The target was the anaerobic ribonucleoside-triphosphate reductase-activating protein from Eubacteriales.

Target sequence: MITTMRIAGTIKHSLVNGPGIRFVVFFQGCIHHCKGCQNMDTWDPDGGESIEPDELIEMIRNTKHLDGVTLSGGDPFMQAQSAAYVAKACHDMGLSVWCYTGYTYEEIMEGKAPEGAVELLGETDVLVDGRFEIDLKSEECLYRGSTNQRLIDTKESIAKEYVCDWRQTD

Starting nanobody (VHH), numbered sequentially along the chain: EVQLVESGGGLVQPGGSLTLSCAASGFTFSKNDMAWYRQAPGKKRELVAAILRTGKLYYMDSVKGRFTISRDNAKNSVYLQMNSLRAEDTAVYYCARVNTGSGEGYSWGQGTLVTVSS

Backbone model:
Amino acid sequence: MITTMRIAGTIKHSLVNGPGIRFVVFFQGCIHHCKGCQNMDTWDPDGGESIEPDELIEMIRNTKHLDGVTLSGGDPFMQAQSAAYVAKACHDMGLSVWCYTGYTYEEIMEGKAPEGAVELLGETDVLVDGRFEIDLKSEECLYRGSTNQRLIDTKESIAKEYVCDWRQTD
Amino acid sequence: EVQLVESGGGLVQPGGSLTLSCAASGFTFSKNDMAWYRQAPGKKRELVAAILRTGKLYYMDSVKGRFTISRDNAKNSVYLQMNSLRAEDTAVYYCARVNTGSGEGYSWGQGTLVTVSS
């Protein structure tokens, strides 16, 4: 069911949340509560602000010079049905979709993530999975906060029925 | 510690030109994307131009064709050549280092003021 979303905010032109210039949606709500998390303000599912999914989609449509959209913040999988709806609209606009989550790909496929998770995964081009681990923090990990996290090519992984790493093409 | 020091701002007439420079230290310059942002009075800081570590360039529509971003990895410097300046280009211009490795975001310089006025 597609319902009103709670978000912590957006950034129209980010260079730090995936390749190229991306519109970033920071979802409100996270159950993982990783030590050293830089987004602790997004943990409370009742925090943030309300936005209709179609309003968010229109904000993205009206933003020029985008290579893609990144779903981040707390955990987008806490609102997976609405996130998938937004992600599909982004694909209709020709934008790639990256999604950050504290769940692992395996947890999602095993049904351990909230309802709509498989739909969101299906609309995700690259999944950045796994909990942030401050003891594994590295400035040399592209697009990841810690070395335990993975950059997963979701379409290839689903098709081959095993986890396939995303490879950056220049 | 990461340091970004902008220079080259000043007062210029409409139609004029300025070159902004940003000297960087405290990180591996060639492994980082770099950008110029600006903030006009009463407005949010906005992206002007970016140059990725790969050399790929981005320009916002408001400056495309008038501004040129470049970098010199040997000098740890990034530049913004601004031509055909307009009153709406008046802003504080900030150099930004983009740190994608830790997911921690931007490092910013102190800014340099550009005023385009008759």

All structures and binding outcomes described here were computed predictions, not measurements.

## Trial 1: G105→L

The change G105→L, in the binder's CDR3, probably impaired predicted binding, and the starting design remained the parent sequence. Leucine added bulk where glycine had allowed a flexible backbone, but neither design could be placed reliably on the target, so no contact explained the result.

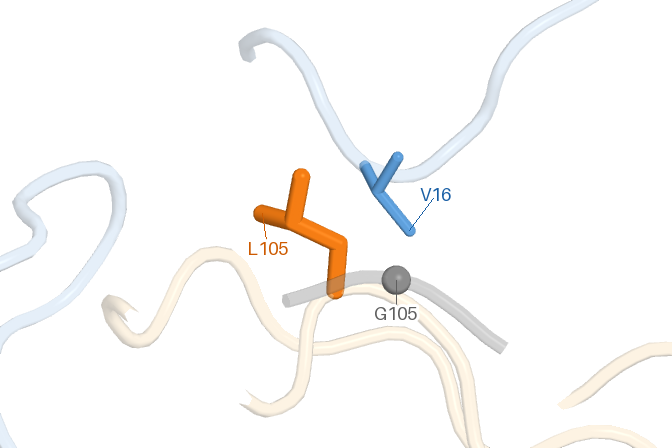
G105→L is shown with target V16, with the old side chain in gray, the new one in orange and target residues in blue. The close-ups each come from a single predicted structure, whose polar contacts are dashed; the description keeps to bonds found in a majority of the models.

## Trial 2: Y106→D

When the binder took on Y106→D, the predicted result was a loss of binding, and the change was discarded. An aromatic ring in CDR3 gave way to a short, negatively charged side chain. How either residue met the target was uncertain.

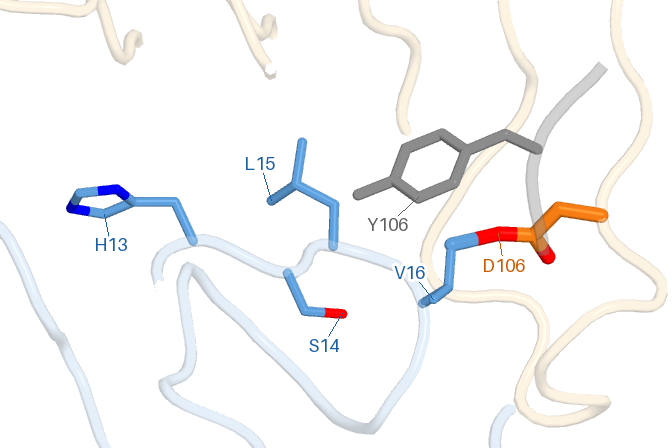
Y106→D is shown with target H13, S14, L15 and V16.

## Trial 3: G103→S

With G103→S, predicted affinity stayed about level with that of the parent sequence, which was retained. A small polar side chain appeared tolerable at this CDR3 position, although the binding mode remained unresolved.

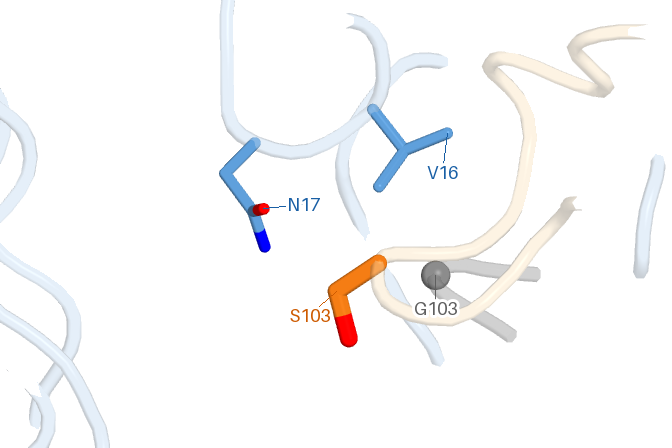
G103→S is shown with target V16 and N17.

## Trial 4: V98→L

The likely effect of V98→L was weaker modelled binding, so valine was kept. The change made this CDR3 side chain larger while preserving its hydrophobic character. That suggested a limit on size, though there was no dependable complex in which to look for crowding.

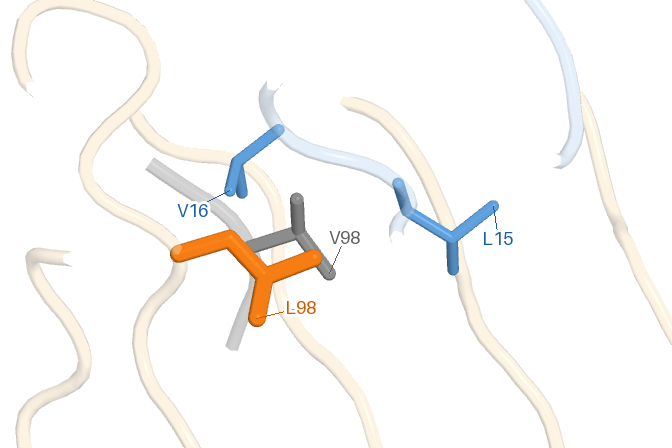
V98→L is shown with target L15 and V16.

## Trial 5: R97→Q + Y106→R

The model indicated that R97→Q + Y106→R weakened the interface, and neither change was adopted. The pair removed a positive charge near the start of CDR3 and introduced another in place of the tyrosine. Their effects could not be separated, and no reliable contacts were available.

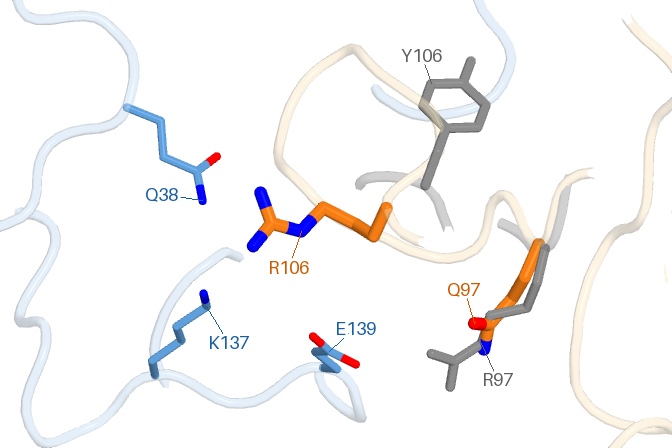
R97→Q + Y106→R is shown with target Q38, K137 and E139, with the old binder laid onto the new pose.

## Trial 6: G103→P

G103→P probably made little difference to predicted binding, and the parent sequence stood. Proline restricts the backbone far more than glycine or serine, so this CDR3 position seemed permissive, at least in a binder whose orientation on the target was still undefined.

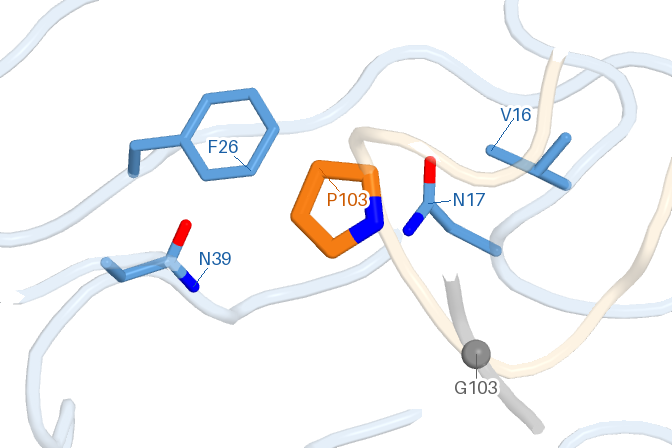
G103→P is shown with target V16, N17, F26 and N39, with the old binder laid onto the new pose.

## Trial 7: Y59→R + Y106→T

Giving the binder Y59→R + Y106→T resulted in a predicted loss of binding, and the pair was dropped. Tyrosines in CDR2 and CDR3 were replaced together, again without a trustworthy placement. The result was consistent with a preference for tyrosine at binder position 106, but Y59→R may also have contributed.

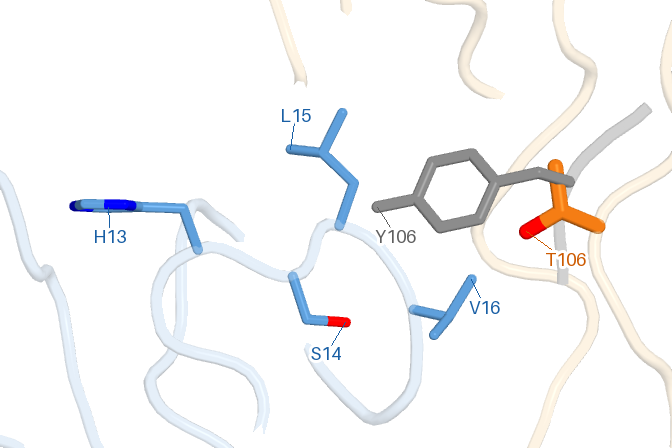
Y106→T is shown with target H13, S14, L15 and V16.

## Trial 8: A35→L

With A35→L, computed affinity fell below that of the parent sequence, so alanine stayed. This CDR1 position may have had little room for a larger side chain, although the uncertain structures could not show whether that was the cause.

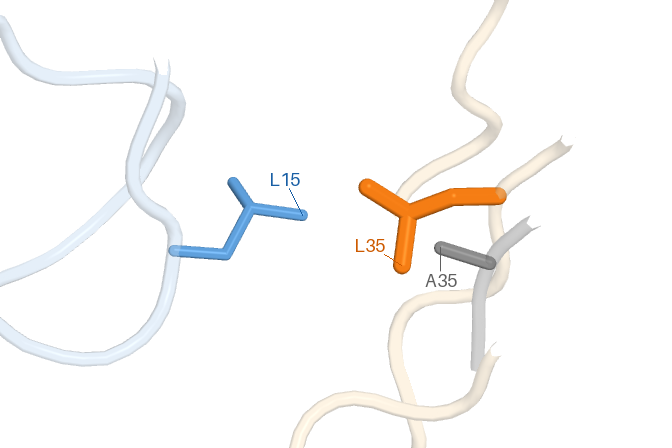
A35→L is shown with target L15.

## Trial 9: Y58→F + T100→L

The expected effect of Y58→F + T100→L was stronger binding, and this variant became the parent sequence. The binder now adopted a well-defined position on the target. In CDR2, F58 lay against target H13, I21 and H65. In CDR3, L100 rested on target V16 and Y143, and its backbone formed a hydrogen bond with that of Y143.

Each change removed a hydroxyl group and left a more hydrophobic side chain, which plausibly suited these aliphatic and aromatic neighbours. Because the changes arrived together, neither could be credited alone.

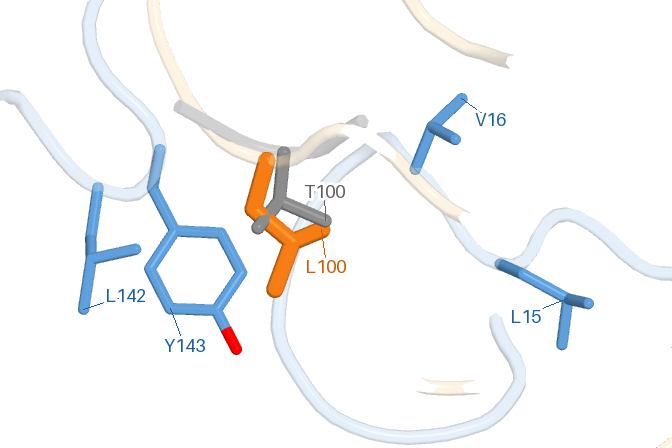
T100→L is shown with target L15, V16, L142 and Y143.

## Trial 10: V98→A

According to the model, V98→A strengthened the interface, and it was carried forward. Valine at this CDR3 position had contacted target L15 and V16, whereas alanine contacted only L15.

Contact alone therefore did not explain the gain. Taken with the poorer result for leucine, it suggested that a small side chain let the loop settle more comfortably around target L15. In the new parent sequence, binder L100 lay against target L142.

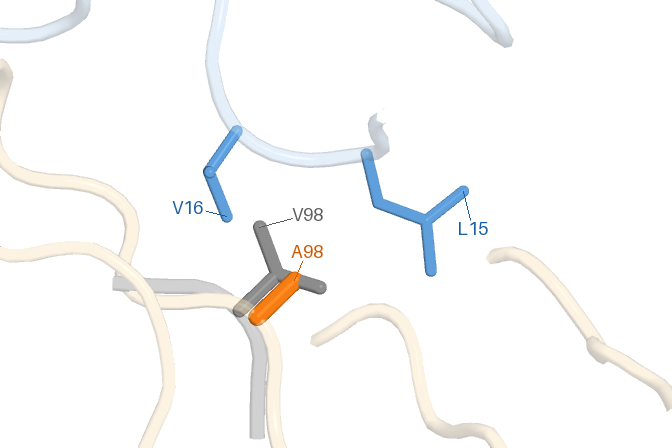
V98→A is shown with target L15 and V16.

## Trial 11: L100→T + Y106→V

L100→T + Y106→V was a probable impairment to modelled binding and was not kept. Binder L100 had rested on target L142, whereas threonine only brushed nearby target residues, including V16, C141 and Y143. Binder Y106 had covered target L15 and V16 and hydrogen-bonded to the L15 backbone. Valine, shorter and lacking a hydroxyl, merely grazed V16.

Outside CDR3, binder L47 and L52 gained contacts with target L15 and G20, respectively, but binder D61 lost its salt bridge to target K64. The hydrogen bond from binder S102 to the target G145 backbone also disappeared. Looser packing at either changed position could have caused the decline.

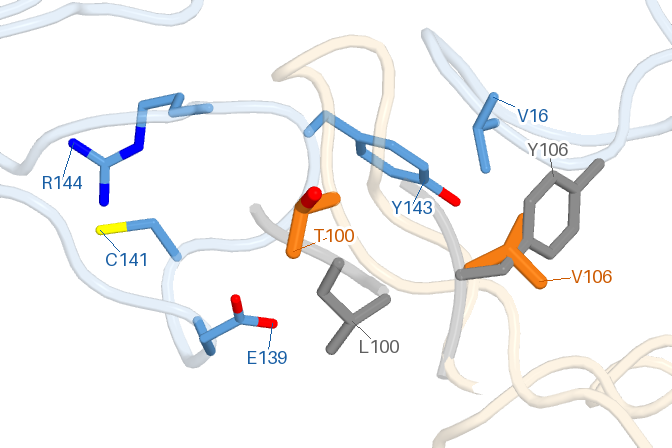
L100→T + Y106→V is shown with target V16, E139, C141, Y143 and R144, with the old binder laid onto the new pose.

## Trial 12: G105→V

When the binder took on G105→V, the result was a large predicted loss of binding, and glycine was retained. This CDR3 glycine had made only marginal contact with target V16, yet the valine variant could no longer be placed with confidence. Since leucine had also fared poorly here, the loop probably depended on glycine's small size or backbone freedom.

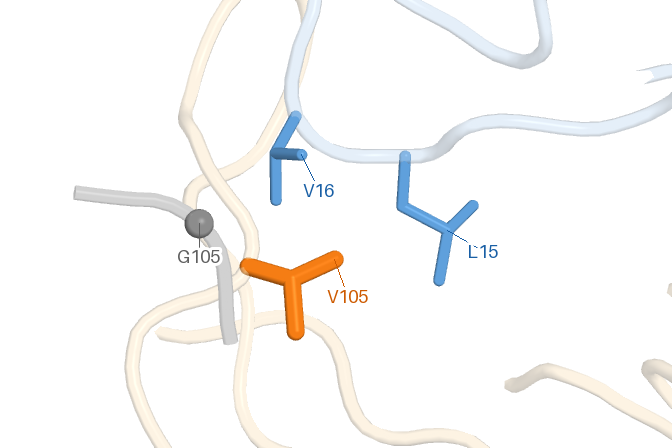
G105→V is shown with target L15 and V16, with the variant laid onto the earlier design's pose.

## Trial 13: Y106→K

With Y106→K, predicted affinity dropped far below that of the parent sequence, which was kept. The tyrosine had lain across target L15 and V16 and bonded to the L15 backbone, while the lysine variant had no dependable binding mode.

Every design that replaced this CDR3 residue had fared worse, with aspartate and lysine each tested alone. The site appeared to favor a rigid ring for the hydrophobic side chains, combined with a hydroxyl for the target backbone.

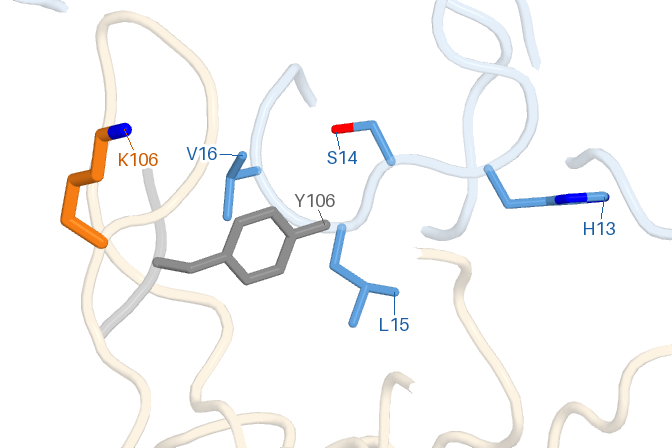
Y106→K is shown with target H13, S14, L15 and V16, with the variant laid onto the earlier design's pose.

## Trial 14: A35→Y

The expected effect of A35→Y was much weaker binding, and the change was rejected. Alanine in CDR1 had sat just within reach of target L15, and with tyrosine the complex became ill-defined. As with leucine at this position, the added bulk may have crowded the space for L15 or disturbed the binder's own packing. A light contact did not necessarily mean there was room to fill.

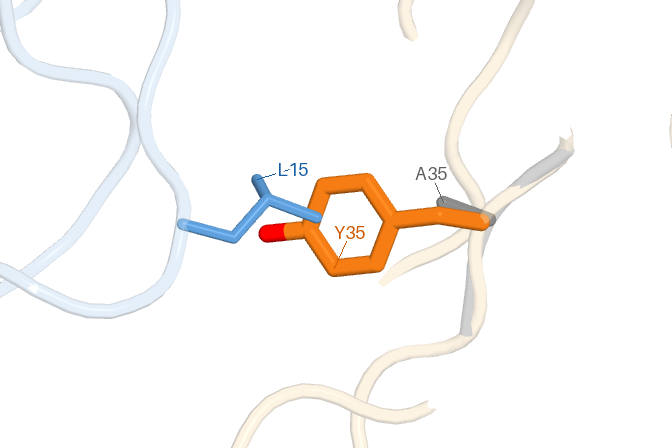
A35→Y is shown with target L15, with the variant laid onto the earlier design's pose.

## Trial 15: A98→I + L100→P

The model indicated that A98→I + L100→P weakened the interface, leaving the parent sequence in place. Within CDR3, isoleucine kept alanine's contact with target L15, while proline met target V16 and Y143 instead of L142. Binder L47 gained contact with target L15, but binder Y106 no longer packed against it, and binder S102 lost its hydrogen bond to target G145.

Extra bulk at position 98 could have displaced the loop. Proline also stiffens the backbone and lacks an amide hydrogen to donate, so either change might have been responsible.

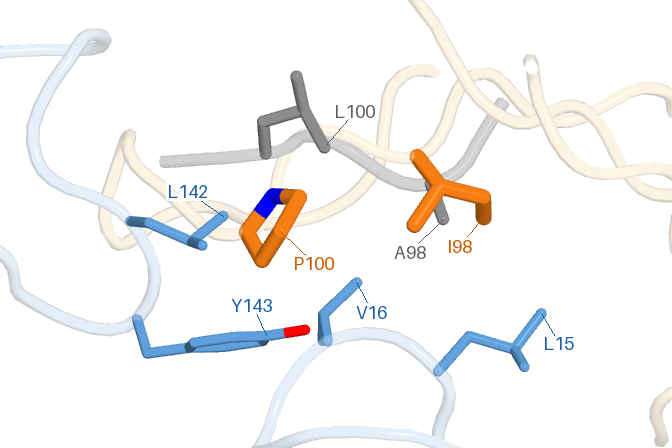
A98→I + L100→P is shown with target L15, V16, L142 and Y143.

## Trial 16: S102→A

S102→A brought a large improvement in predicted binding and entered the parent sequence. The CDR3 serine had hydrogen-bonded to the backbone of target G145. Alanine gave up that bond, preserved the main-chain hydrogen bond with target R144, and nestled against target Y100 and R144. Elsewhere, binder R53 gained hydrogen bonds to target Y143 and Q168, and binder L100 reached target E140.

A buried hydroxyl must repay the cost of leaving water, and the serine's bond may not have done so. A methyl group plausibly fitted better beside the target's aromatic ring and allowed neighbouring residues to engage.

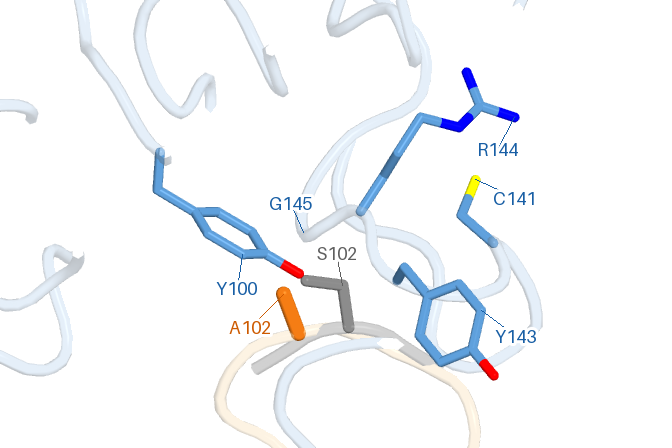
S102→A is shown with target Y100, C141, Y143, R144 and G145.

## Trial 17: N32→Y + G101→S

Introducing N32→Y + G101→S resulted in a computed improvement in binding, and both changes were carried forward. Binder position 32, in CDR1, made no persistent target contact before or after. In CDR3, glycine had shared a main-chain hydrogen bond with target E139, whereas serine bonded to the backbone of target S138 and lay against E139 and C141. The contact between binder L100 and target E140 was lost.

The serine's new interactions offered the more visible explanation, but an indirect contribution from Y32 could not be excluded.

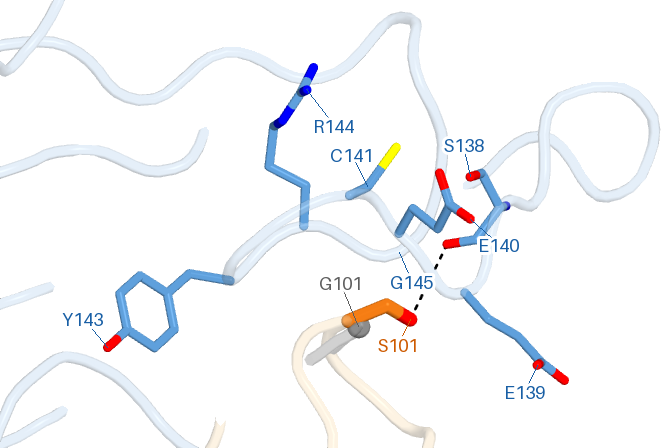
G101→S is shown with target S138, E139, E140, C141, Y143, R144 and G145.

## Trial 18: A50→W + E104→R

With A50→W + E104→R, predicted affinity was greatly diminished relative to the parent sequence, and neither change was kept. In CDR2, alanine had contacted target L15, and tryptophan extended to H13 and I21 as well. In CDR3, glutamate had formed a salt bridge with target K137 while lying near the like-charged E139. Arginine reversed this arrangement, pairing with and resting against E139 while approaching the positive K137.

The contacts did not readily explain so large a loss. Tryptophan may have crowded target L15, or the bridge to K137 may have been the more valuable one.

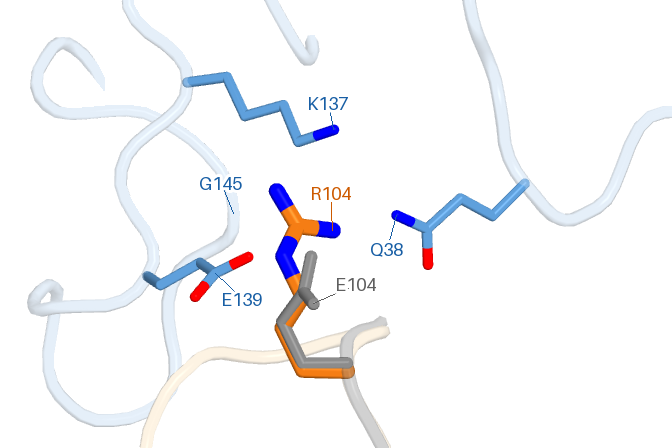
E104→R is shown with target Q38, K137, E139 and G145.

## The final design and what the target favored

The best design overall came from trial 17 and carried N32→Y + Y58→F + V98→A + T100→L + G101→S + S102→A. It was predicted to bind far better than the starting nanobody, through a confidently modelled interface.

Final sequence: EVQLVESGGGLVQPGGSLTLSCAASGFTFSKYDMAWYRQAPGKKRELVAAILRTGKLFYMDSVKGRFTISRDNAKNSVYLQMNSLRAEDTAVYYCARANLSAGEGYSWGQGTLVTVSS

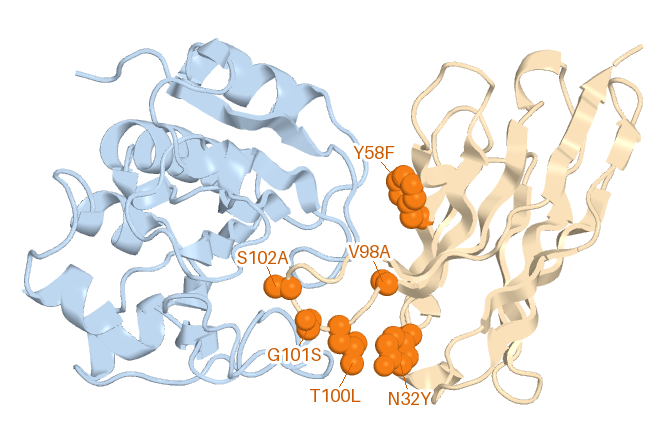
The whole final complex is shown with the target in pale blue, the binder in pale orange and the side chains that differ from the start as orange spheres.

The predictions favored a close hydrophobic fit around target L15 and V16. Binder A50 and A98 met L15 with small side chains, while Y106 covered both residues and hydrogen-bonded to the L15 backbone. Nearby, the ring of binder F58 lay against target H13, I21 and H65.

Along the target loop from K137 to R144, the favored binder combined packing with hydrogen bonds to the target backbone. It placed leucine at position 100 against L142 and Y143, serine at 101 beside S138, E139 and C141, and alanine at 102 against R144 and the target's strand residue Y100. Salt bridges joined binder K56, D61 and E104 to target D67, K64 and K137, respectively, although none was tested in isolation.

The predictions argued against enlarging binder positions 35, 98 or 105 and against replacing Y106. Threonine or proline at 100, tryptophan at 50 and arginine at 104 were also suspect, though only on the evidence of paired changes. Overall, they favored small side chains where the fit appeared tight, with larger hydrophobic or aromatic residues at binder positions 58, 100 and 106.